Mutations in an antibody Fv against a DUF2325 domain-containing protein from Deferribacterales

Target sequence: MTVSIVGGLDRLEKDYINAGKTLGVKTKVILKKQTHIADILENSDAIVLLTSNIAHGVASKARNISKQKNVPLFQVHNCSVKSVGGTIEKCLKLFDSGECMGDCINCSQFAKNA

Starting Fv: VH: EVKLLESGPGLVQPSQTLSLTCTVSGFSLNFFGVSWVRQPPGKGLEWIAAIWRNGDKYYNSALKSRLSINRDTSKSQVFLKMNSLQTEDTAIYFCTRQPNSDAFRYWGPGTMVTVSS VL: DIQMTQSPPSLSASLGDKVTITCQASQDIDMDVAWYQQKPGKAPRQLIRYGVPSTLGTPSRFSGSGSGRDFSFSISNVASEDIASYYCLQYKSLWTFGAGTKLEIK

Predicted complex (target, then binder):
């Protein structure tokens, strides 16, 4: 499972990646606008959008890709390593049990007959 | 709970086309793809085809000319066709849940396909 | 295409032994390797993925290590229920299984 982390703090990038690795989740961290961001996000199994430290243009693009390409997106205000790790666990629960938890956009497909 | 179930003809003749169906439940094909993996009796595992959640298709290069993978997301079904069957195509065929570029955690029980006159 | 060279093709071990199976990739694949156990007539069971247990239910005596091209899978304290075939899988670019290792207990 690959999760893309959009936003957060430059100093915590390695810690975000290590939090994913501990859970067996490959992570990609997108801290700022870059080329090919759409390709990265649409090929992810889930997106974690850290809303406290993110440019509006990057946030809008992540939400648009989630909507257009059916990529689950979790919105999280707190960009601490603990908060990111907890959100990655929610991504795992979504893919293991189909439970839509927290502020997850486009997760309803797992519960569409519930 | 994630489930996959293969269905197919069991016995087919050489030169015919194999048609297999994977019926899935507990997840949407809009969020996960499906791969097919086969295993000849007494031999190893061989990945043969995948369809991703976005509809992109991937084939084992040695088999590509004979394979076609398709899906119907509304029926939660994935279809595999293999043309020009030979006895060497005798195998158990498994379908697996495909997260994008990742490994296979959830498997169906497999279906035996025997290619014989 | 990425090739996975798995060795040995078969192993014979005594109860309580530690055994190690290796896979070598034809190119750098980072840590994109999974390890499977398969018992006769059953679908493969993923034990290790990305160097960690695949689920909380994976026994702690199973472990995986390596990065780049060289990967190892170990079973400590081998038990009779470990009689199976074991496969590595690379998932960096498409999907390639190793040829497998059959484990037998003496």
């Amino acid at each position: 499972m690959t999760v893309s982390i959009v936003g957060g703090l430059d100093r915590l990038e390695k810690d975000y990646i290590n939090a994913g690795k501990t859970l067996g989740v490959k992570t990609k961290v997108i801290l700022k606008k870059q080329t090919h961001i759409a390709d990265i996000l649409e090929n992810s199994d889930a997106i974690v959008l850290l809303t406290s430290n993110i440019a509006h243009g990057v946030a809008s693009k992540a939400r648009n890709i989630s909507k257009q390409k059916n990529v689950p997106l979790f919105q999280v205000h707190n960009c601490s390593v603990k908060s990111v790790g907890g959100t990655i666990e929610k991504c795992l629960k979504l893919f293991d049990s189909g439970e839509c938890m927290g502020d997850c956009i486009n997760c309803s497909q797992f519960a569409k007959n519930a | 709970e994630v489930k996959l179930l293969e269905s197919g003809p069991g016995l087919v003749q050489p030169s015919q086309t194999l048609s297999l169906t994977c019926t899935v439940s507990g997840f949407s094909l809009n969020f996960f793809g499906v791969s097919w993996v086969r295993q000849p009796p007494g031999k190893g595992l061989e990945w043969i085809a995948a369809i991703w959640r976005n509809g992109d298709k991937y084939y084992n290069s040695a088999l590509k000319s004979r394979l076609s993978i398709n899906r119907d997301t509304s029926k939660s079904q994935v279809f595999l066709k293999m043309n020009s069957l030979q006895t060497e195509d005798t195998a158990i065929y498994f379908c697996t849940r495909q997260p994008n570029s990742d490994a296979f955690r959830y498997w169906g029980p497999g279906t035996m396909v025997t290619v014989s006159s | 295409d990425i090739q996975m060279t798995q060795s040995p093709p078969s192993l014979s071990a005594s109860l309580g032994d530690k055994v190690t199976i290796t896979c070598q990739a034809s190119q750098d694949i980072d840590m994109d390797v999974a390890w499977y156990q398969q018992k006769p007539g059953k679908a493969p069971r993923q034990l290790i993925r990305y160097g960690v247990p695949s689920t909380l239910g994976t026994p702690s005596r199973f472990s995986g290590s390596g990065s780049g091209r060289d990967f190892s899978f170990s079973i400590s304290n081998v038990a009779s229920e470990d009689i199976a075939s074991y496969y590595c899988l690379q998932y960096k670019s498409l999907w390639t299984f190793g040829a497998g290792t059959k484990l037998e207990i003496k």

In the starting model, the heavy chain met the target at M1, E42 to D45, N70, the helical residues F95 and D96, and N106 to F110. The light chain lay over target K21, G24 and K26. Residues are numbered sequentially along each chain, not by an antibody convention. All structures and binding outcomes were computed, and none was measured. Each step began from the current lead, initially the starting Fv.

Step 1. Heavy-chain R105Y replaced a CDR-H3 arginine that formed a salt bridge with target D96. The mutant was predicted to bind less well than the current lead. Tyrosine found no lasting contact, which suggests that the acidic D96 was better served by a positive charge.

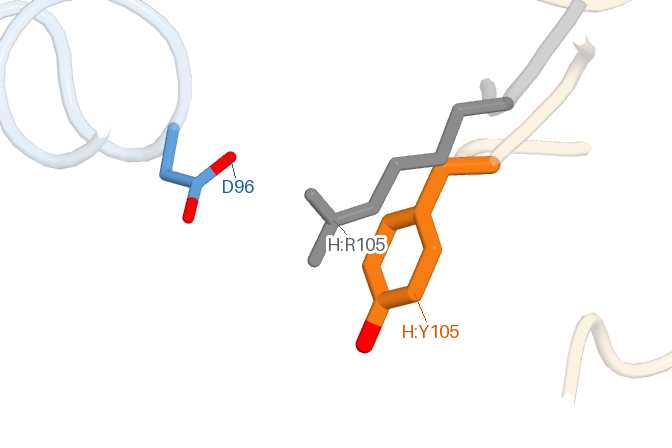
Heavy-chain R105Y beside target D96, with the old side chain gray, the new one orange and the target blue. In every panel, a dashed line is a polar contact in that particular model; the text follows the consensus of the predictions, so the two can differ.

Step 2. Heavy-chain N100S, S101Y and D102A were combined with light-chain V52K. In CDR-H3, N100 had hydrogen-bonded to target N43 and D45, S101 had grazed K26, and D102 had bonded to the M1 backbone; V52, in CDR-L2, had brushed K21 and G24. Predicted binding moved downward. Y101 took over bonding to N43 and K52 lay against K21, T22 and G24, but A102 lost the M1 bond. That loss, or a lysine placed near target K21, may have outweighed the gains.

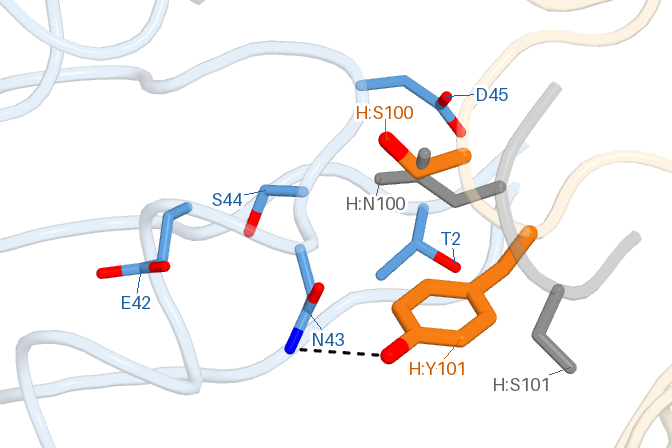
Heavy-chain N100S and S101Y with target T2 and E42 to D45.

Step 3. Heavy-chain S28L and D102S changed a CDR-H1 serine with no steady contact and the aspartate bonded to target M1. The prediction showed essentially no change from the current lead, which was retained. L28 reached target A111, and S102 preserved the M1 bond. A small polar side chain apparently sufficed at 102 in this setting.

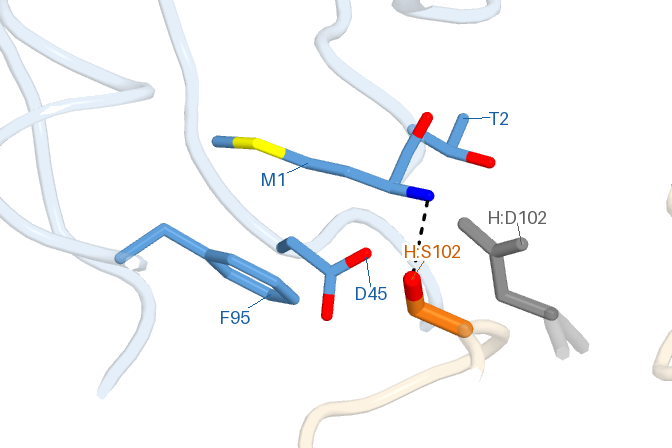
Heavy-chain D102S with target M1, T2, D45 and F95.

Step 4. Light-chain D32Y replaced the CDR-L1 aspartate paired with target K26. The modelled complex appeared less stable than the current lead. It could not be placed reliably, so its contacts were unknown, but a bulky neutral ring could not have supplied the lost salt bridge.

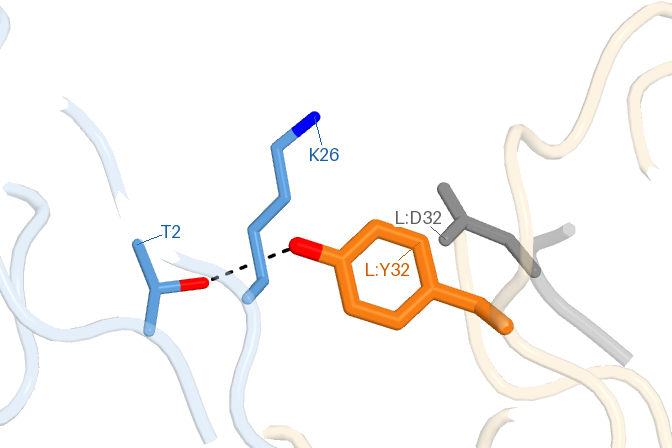
Light-chain D32Y with target T2 and K26.

Step 5. Heavy-chain N30H, R97Y and S101V accompanied light-chain Y50N. N30 had lightly touched target N70 and Q109, R97 had hydrogen-bonded to the F95 backbone, S101 had grazed K26, and Y50 had rested against K21 and K26. The predicted interaction was severely undermined. No dependable binding mode emerged; removing the R97 guanidinium or the Y50 ring was a plausible cause, though neither was tested alone.

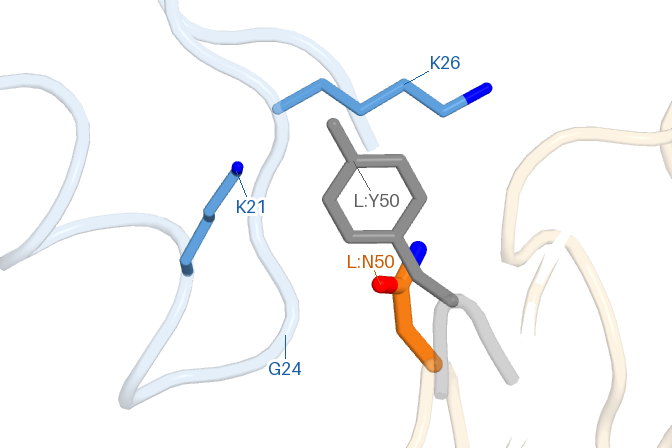
Light-chain Y50N with target K21, G24 and K26.

Step 6. Heavy-chain F27Y and F32W altered CDR-H1, where F27 had no steady partner and F32 sat against target F95 and F110. This form was predicted to perform on a par with the current lead and was not kept. W32 additionally reached L94, and the Y27 backbone bonded to N113. The larger rings fitted, with no evident benefit.

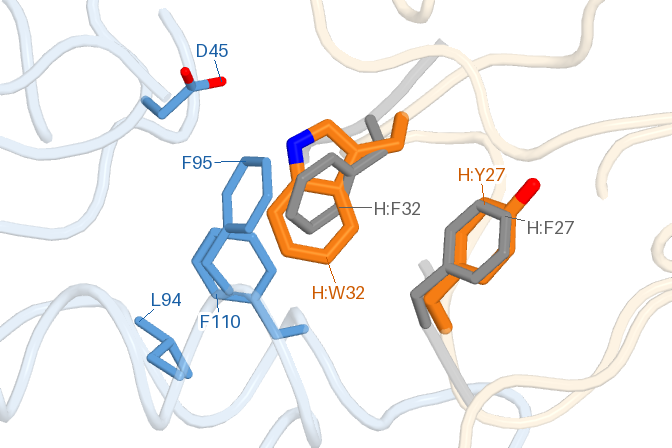
Heavy-chain F32W and F27Y with target D45, L94, F95 and F110.

Step 7. Heavy-chain F32L and R53K changed the ring against target F95 and F110 and the CDR-H2 arginine bonded to the E42 and S44 backbone. Predicted binding rose sharply, and this variant became the current lead. L32 retained both aromatic partners, while K53 bonded instead to the backbone of K69 and N70. Leucine may have fitted the hydrophobic patch more easily, and lysine may have found better-placed carbonyls, but their contributions could not be separated.

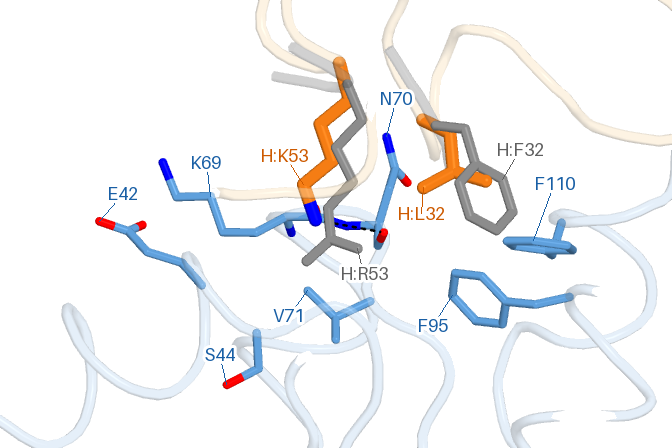
Heavy-chain R53K and F32L with target E42, S44, K69, N70, F95 and F110.

Step 8. Heavy-chain L32N and P99T were joined by light-chain R49S and V52Y. L32 had contacted target F95 and F110, P99 had skimmed D45, framework R49 had bonded to the G24 backbone, and V52 had brushed K21, L23 and G24. The result was a large predicted regression. N32 scarcely reached the phenylalanines and S49 lost its partner, although Y52 leaned on K21. A polar amide was probably a poor match for the aromatic patch.

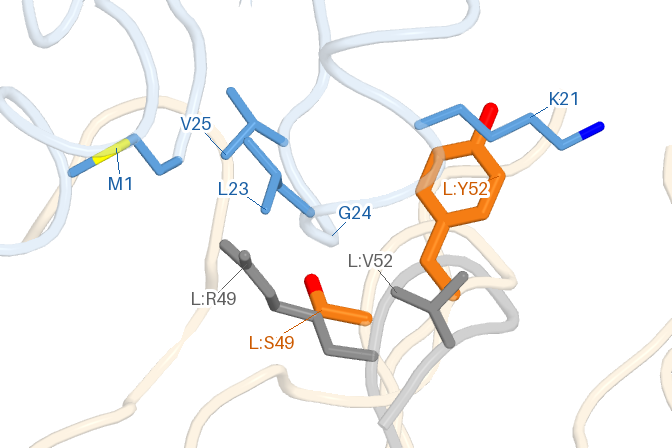
Light-chain V52Y and R49S with target K21, L23, G24 and V25.

Step 9. Heavy-chain F27H and F31T replaced a ring that grazed target F110 and N113 and another that covered N70, P72, N106, Q109 and F110. The complex was computed to be less stable than the current lead. H27 bonded to the backbone of F95 and F110, but T31 retained only Q109 and F110, and heavy-chain N30, L32 and K53 also lost contacts. Threonine seemed too small to span this surface.

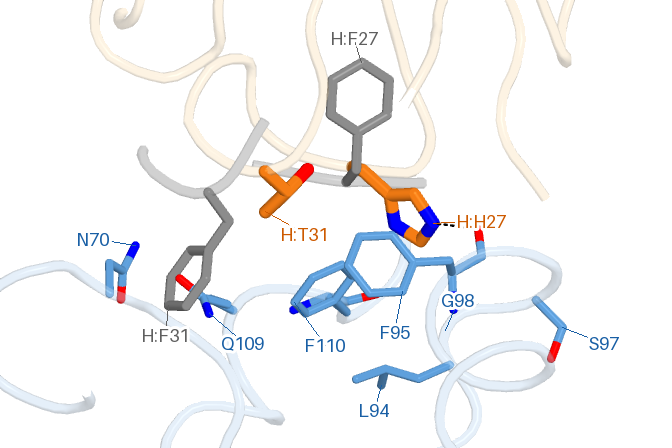
Heavy-chain F31T and F27H with target N70, F95, Q109 and F110.

Step 10. Heavy-chain G26I and light-chain V52I enlarged residues in faint contact with the target, the former at N113 and A114 and the latter at K21, L23 and G24. The predicted interaction was largely undisturbed, and the current lead stayed. The Fv shifted: I26 bonded backbone to backbone with K112 and I52 met L23, while heavy-chain F31 left N70 and N106. Gains and losses apparently cancelled.

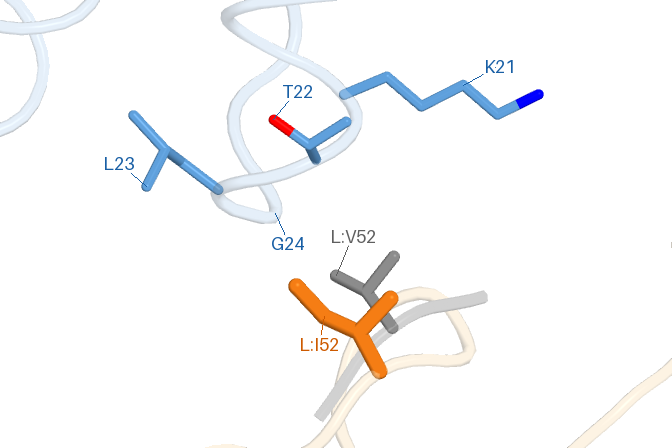
Light-chain V52I with target K21 to G24.

Step 11. Heavy-chain F31M and light-chain V52Q changed the ring spanning target N70 to F110 and the valine near K21, L23 and G24. This form was predicted to perform far worse than the current lead. M31 kept every partner except N106, and Q52 contacted T22 and G24. A flexible chain may have substituted poorly for a flat ring, but these modest contact changes did not explain so large a fall.

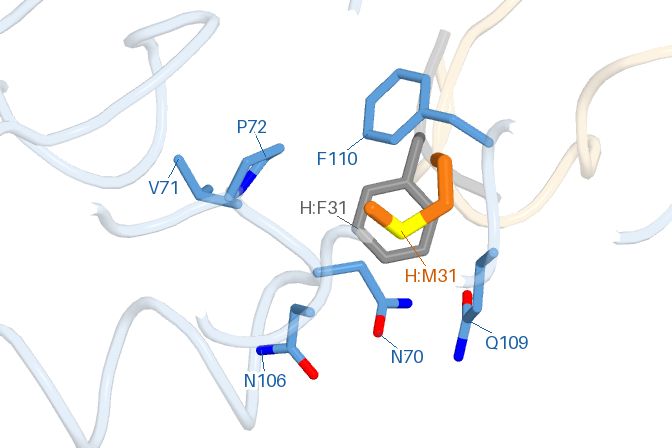
Heavy-chain F31M with target N70, P72, N106, Q109 and F110.

Step 12. Heavy-chain Y106S replaced the CDR-H3 tyrosine hydrogen-bonded to target D96. Predicted binding moved upward, making this the current lead. S106 made no steady contact, but heavy-chain P99 settled against D45 and F95 and heavy-chain V2 against S97, while N100 released N43 and S44. The benefit was probably indirect, perhaps from a reseating of the loop.

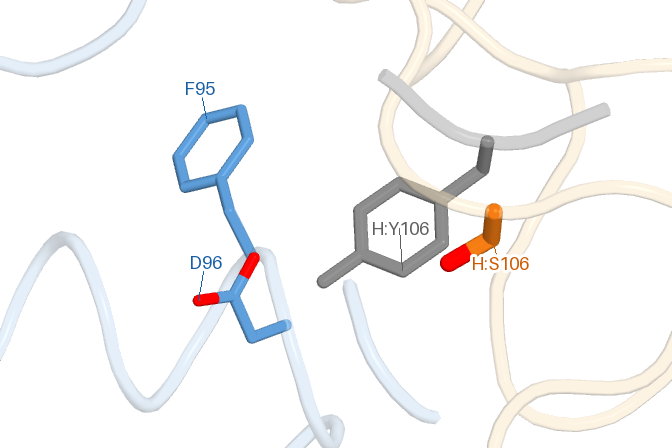
Heavy-chain Y106S with target F95 and D96.

Step 13. Heavy-chain F31T and R97I removed the broadly engaged CDR-H1 ring and the arginine bonded to the target F95 backbone. The prediction was a steep regression from the current lead, with no trustworthy placement of the Fv. Isoleucine has no side-chain hydrogen-bond donor, which may have compounded the loss of the ring.

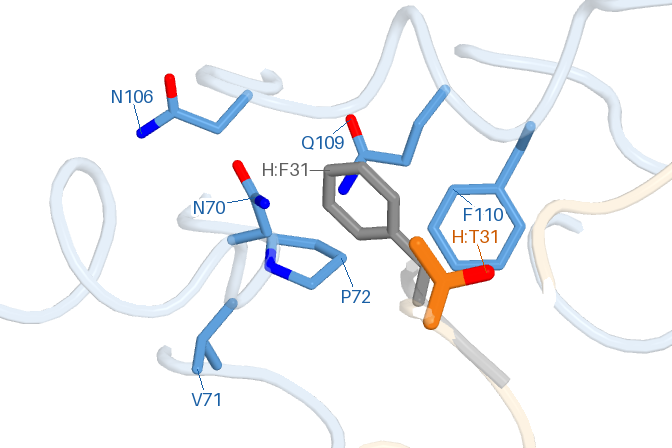
Heavy-chain F31T with target N70, P72, N106, Q109 and F110.

Step 14. Heavy-chain F27N and K53N were combined with light-chain D32N and R49K. F27 had skimmed target F110 to N113, K53 and R49 had bonded to the backbone of N70 and G24, respectively, and D32 had paired with K26. The modelled complex appeared much less stable. N53 and N32 lost their partners, N27 and K49 made only glancing contact, and heavy-chain F31 moved toward L94 and F95. Losing several polar anchors together probably let the interface slip.

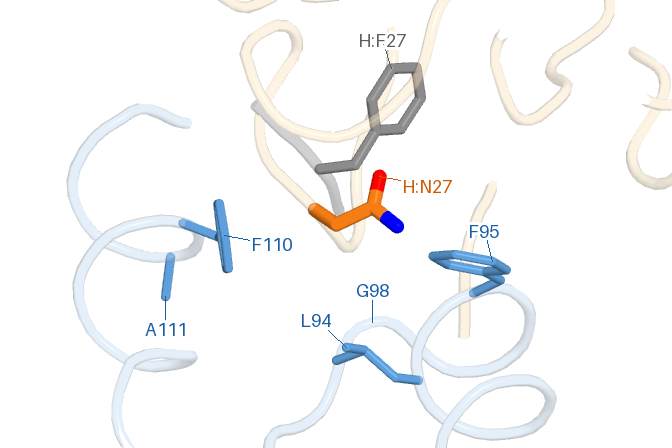
Heavy-chain F27N with target L94, F95, G98, F110 and A111.

Step 15. Heavy-chain N30L, F31V, K53Y and R97L changed the residues bonded to target N70 (N30 and K53), the neighboring ring, and the arginine bonded to F95. The predicted interaction was greatly weakened, and its geometry was uncertain. The likely cost lay in losing the ring and the basic side chains that reached the target backbone.

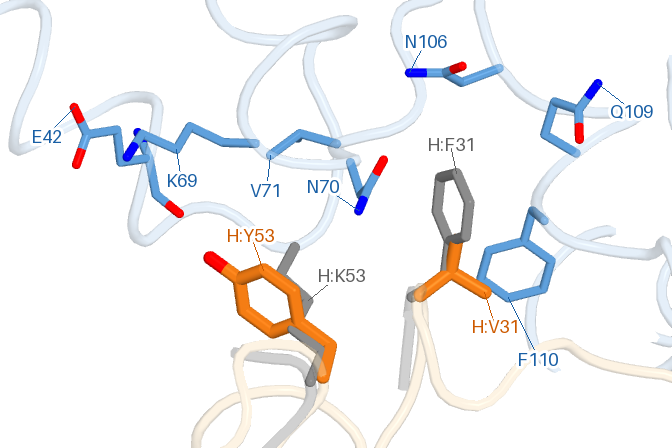
Heavy-chain F31V and K53Y, laid onto the earlier design's pose, with target K69, N70, N106, Q109 and F110.

Step 16. Heavy-chain P99R and D102S replaced the proline against target D45 and F95 and the aspartate bonded to M1. This form was predicted to bind far worse than the current lead. R99 gained a salt bridge with D45, but S102 lost the M1 bond, and CDR-H1 gave up contacts with F110 and P72. Since D102S had been tolerated in step 3, exchanging the rigid proline for a long side chain may have disturbed the loop.

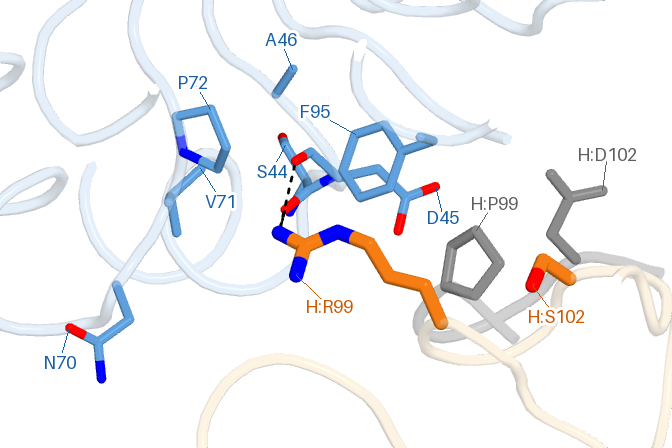
Heavy-chain P99R and D102S with target S44, D45, P72 and F95.

Step 17. Heavy-chain L32G, N100K, D102E and R105F changed residues engaging target F95 and F110, D45, M1 and D96, respectively. Predicted binding fell steeply. K100 and E102 preserved their hydrogen bonds, and F105 lay against L92, F95 and D96, but the salt bridge disappeared and G32 made no steady contact. The new packing apparently could not offset an uncovered hydrophobic patch and a lost charge pair.

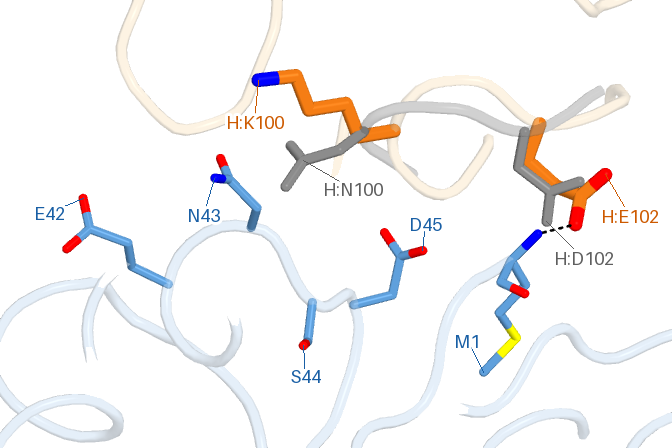
Heavy-chain N100K and D102E with target M1 and E42 to D45.

Step 18. Heavy-chain Y58S, R105K and S106Y accompanied light-chain M31G. Y58 and S106 had no steady contacts, R105 had paired with target D96, and M31 had rested against K21. The prediction was an improvement, and the variant became the current lead. K105 kept the salt bridge, and the restored Y106 bonded to both the side chain and backbone of D96. S58 and G31 made no steady contact, but light-chain D30 gained a salt bridge with K26. Tyrosine may have fitted better beside lysine than beside arginine, although no mutation could be credited individually.

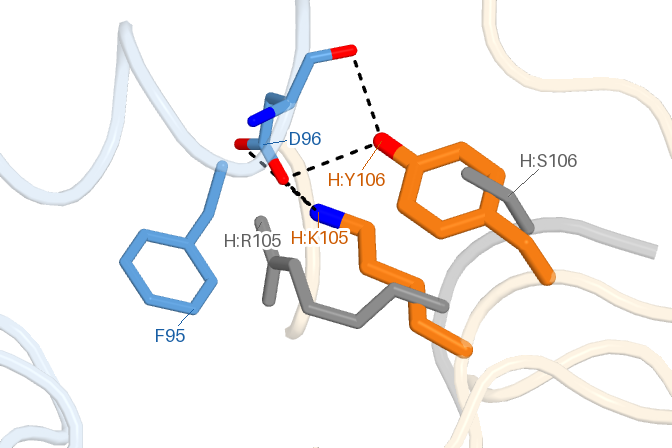
Heavy-chain S106Y and R105K with target F95 and D96.

The step 18 variant was the best overall, with a confidently modelled interface and predicted binding far above that of the starting Fv. It carried heavy-chain F32L, R53K, Y58S and R105K and light-chain M31G, with heavy-chain position 106 back at tyrosine.

Final Fv: VH: EVKLLESGPGLVQPSQTLSLTCTVSGFSLNFLGVSWVRQPPGKGLEWIAAIWKNGDKSYNSALKSRLSINRDTSKSQVFLKMNSLQTEDTAIYFCTRQPNSDAFKYWGPGTMVTVSS VL: DIQMTQSPPSLSASLGDKVTITCQASQDIDGDVAWYQQKPGKAPRQLIRYGVPSTLGTPSRFSGSGSGRDFSFSISNVASEDIASYYCLQYKSLWTFGAGTKLEIK

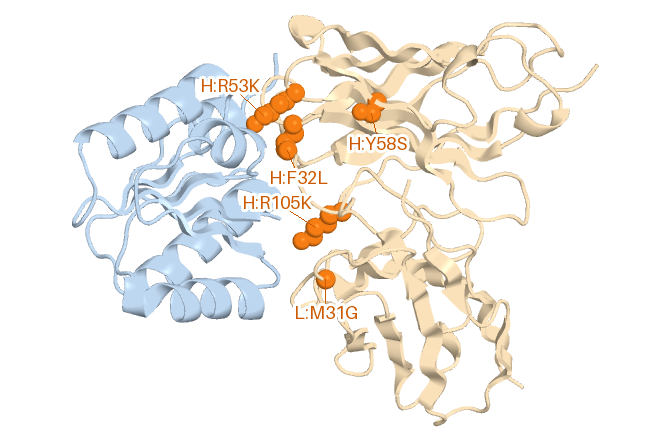
The final complex, with the target pale blue, the Fv pale orange and side chains that differ from the start shown as orange spheres.

The predictions favored charge partners at two target residues: a basic side chain at heavy-chain 105 for D96, and aspartate at light-chain 32 for K26, joined in the final model by light-chain D30. Single mutations supported the choices at 105 and 32, with tyrosine lowering predicted binding at each.

The remaining preferences rested mostly on combined mutations. The target surface around F95 and F110 favored phenylalanine at heavy-chain 31 and a hydrophobic residue at 32, where the best designs had leucine. Exposed target backbone was met by heavy-chain K53 at K69 and N70, R97 at F95, and N100 to D102 around E42 to D45 and M1, while light-chain Y50 covered K21 to K26. Heavy-chain 106 accepted serine or tyrosine, depending on context.

The predictions argued against removing the heavy-chain F31 ring, placing asparagine or glycine at heavy-chain 32, replacing heavy-chain R97 or P99, or trading the established charge pairs for aromatic bulk. Additional contacts alone were no assurance of better predicted binding.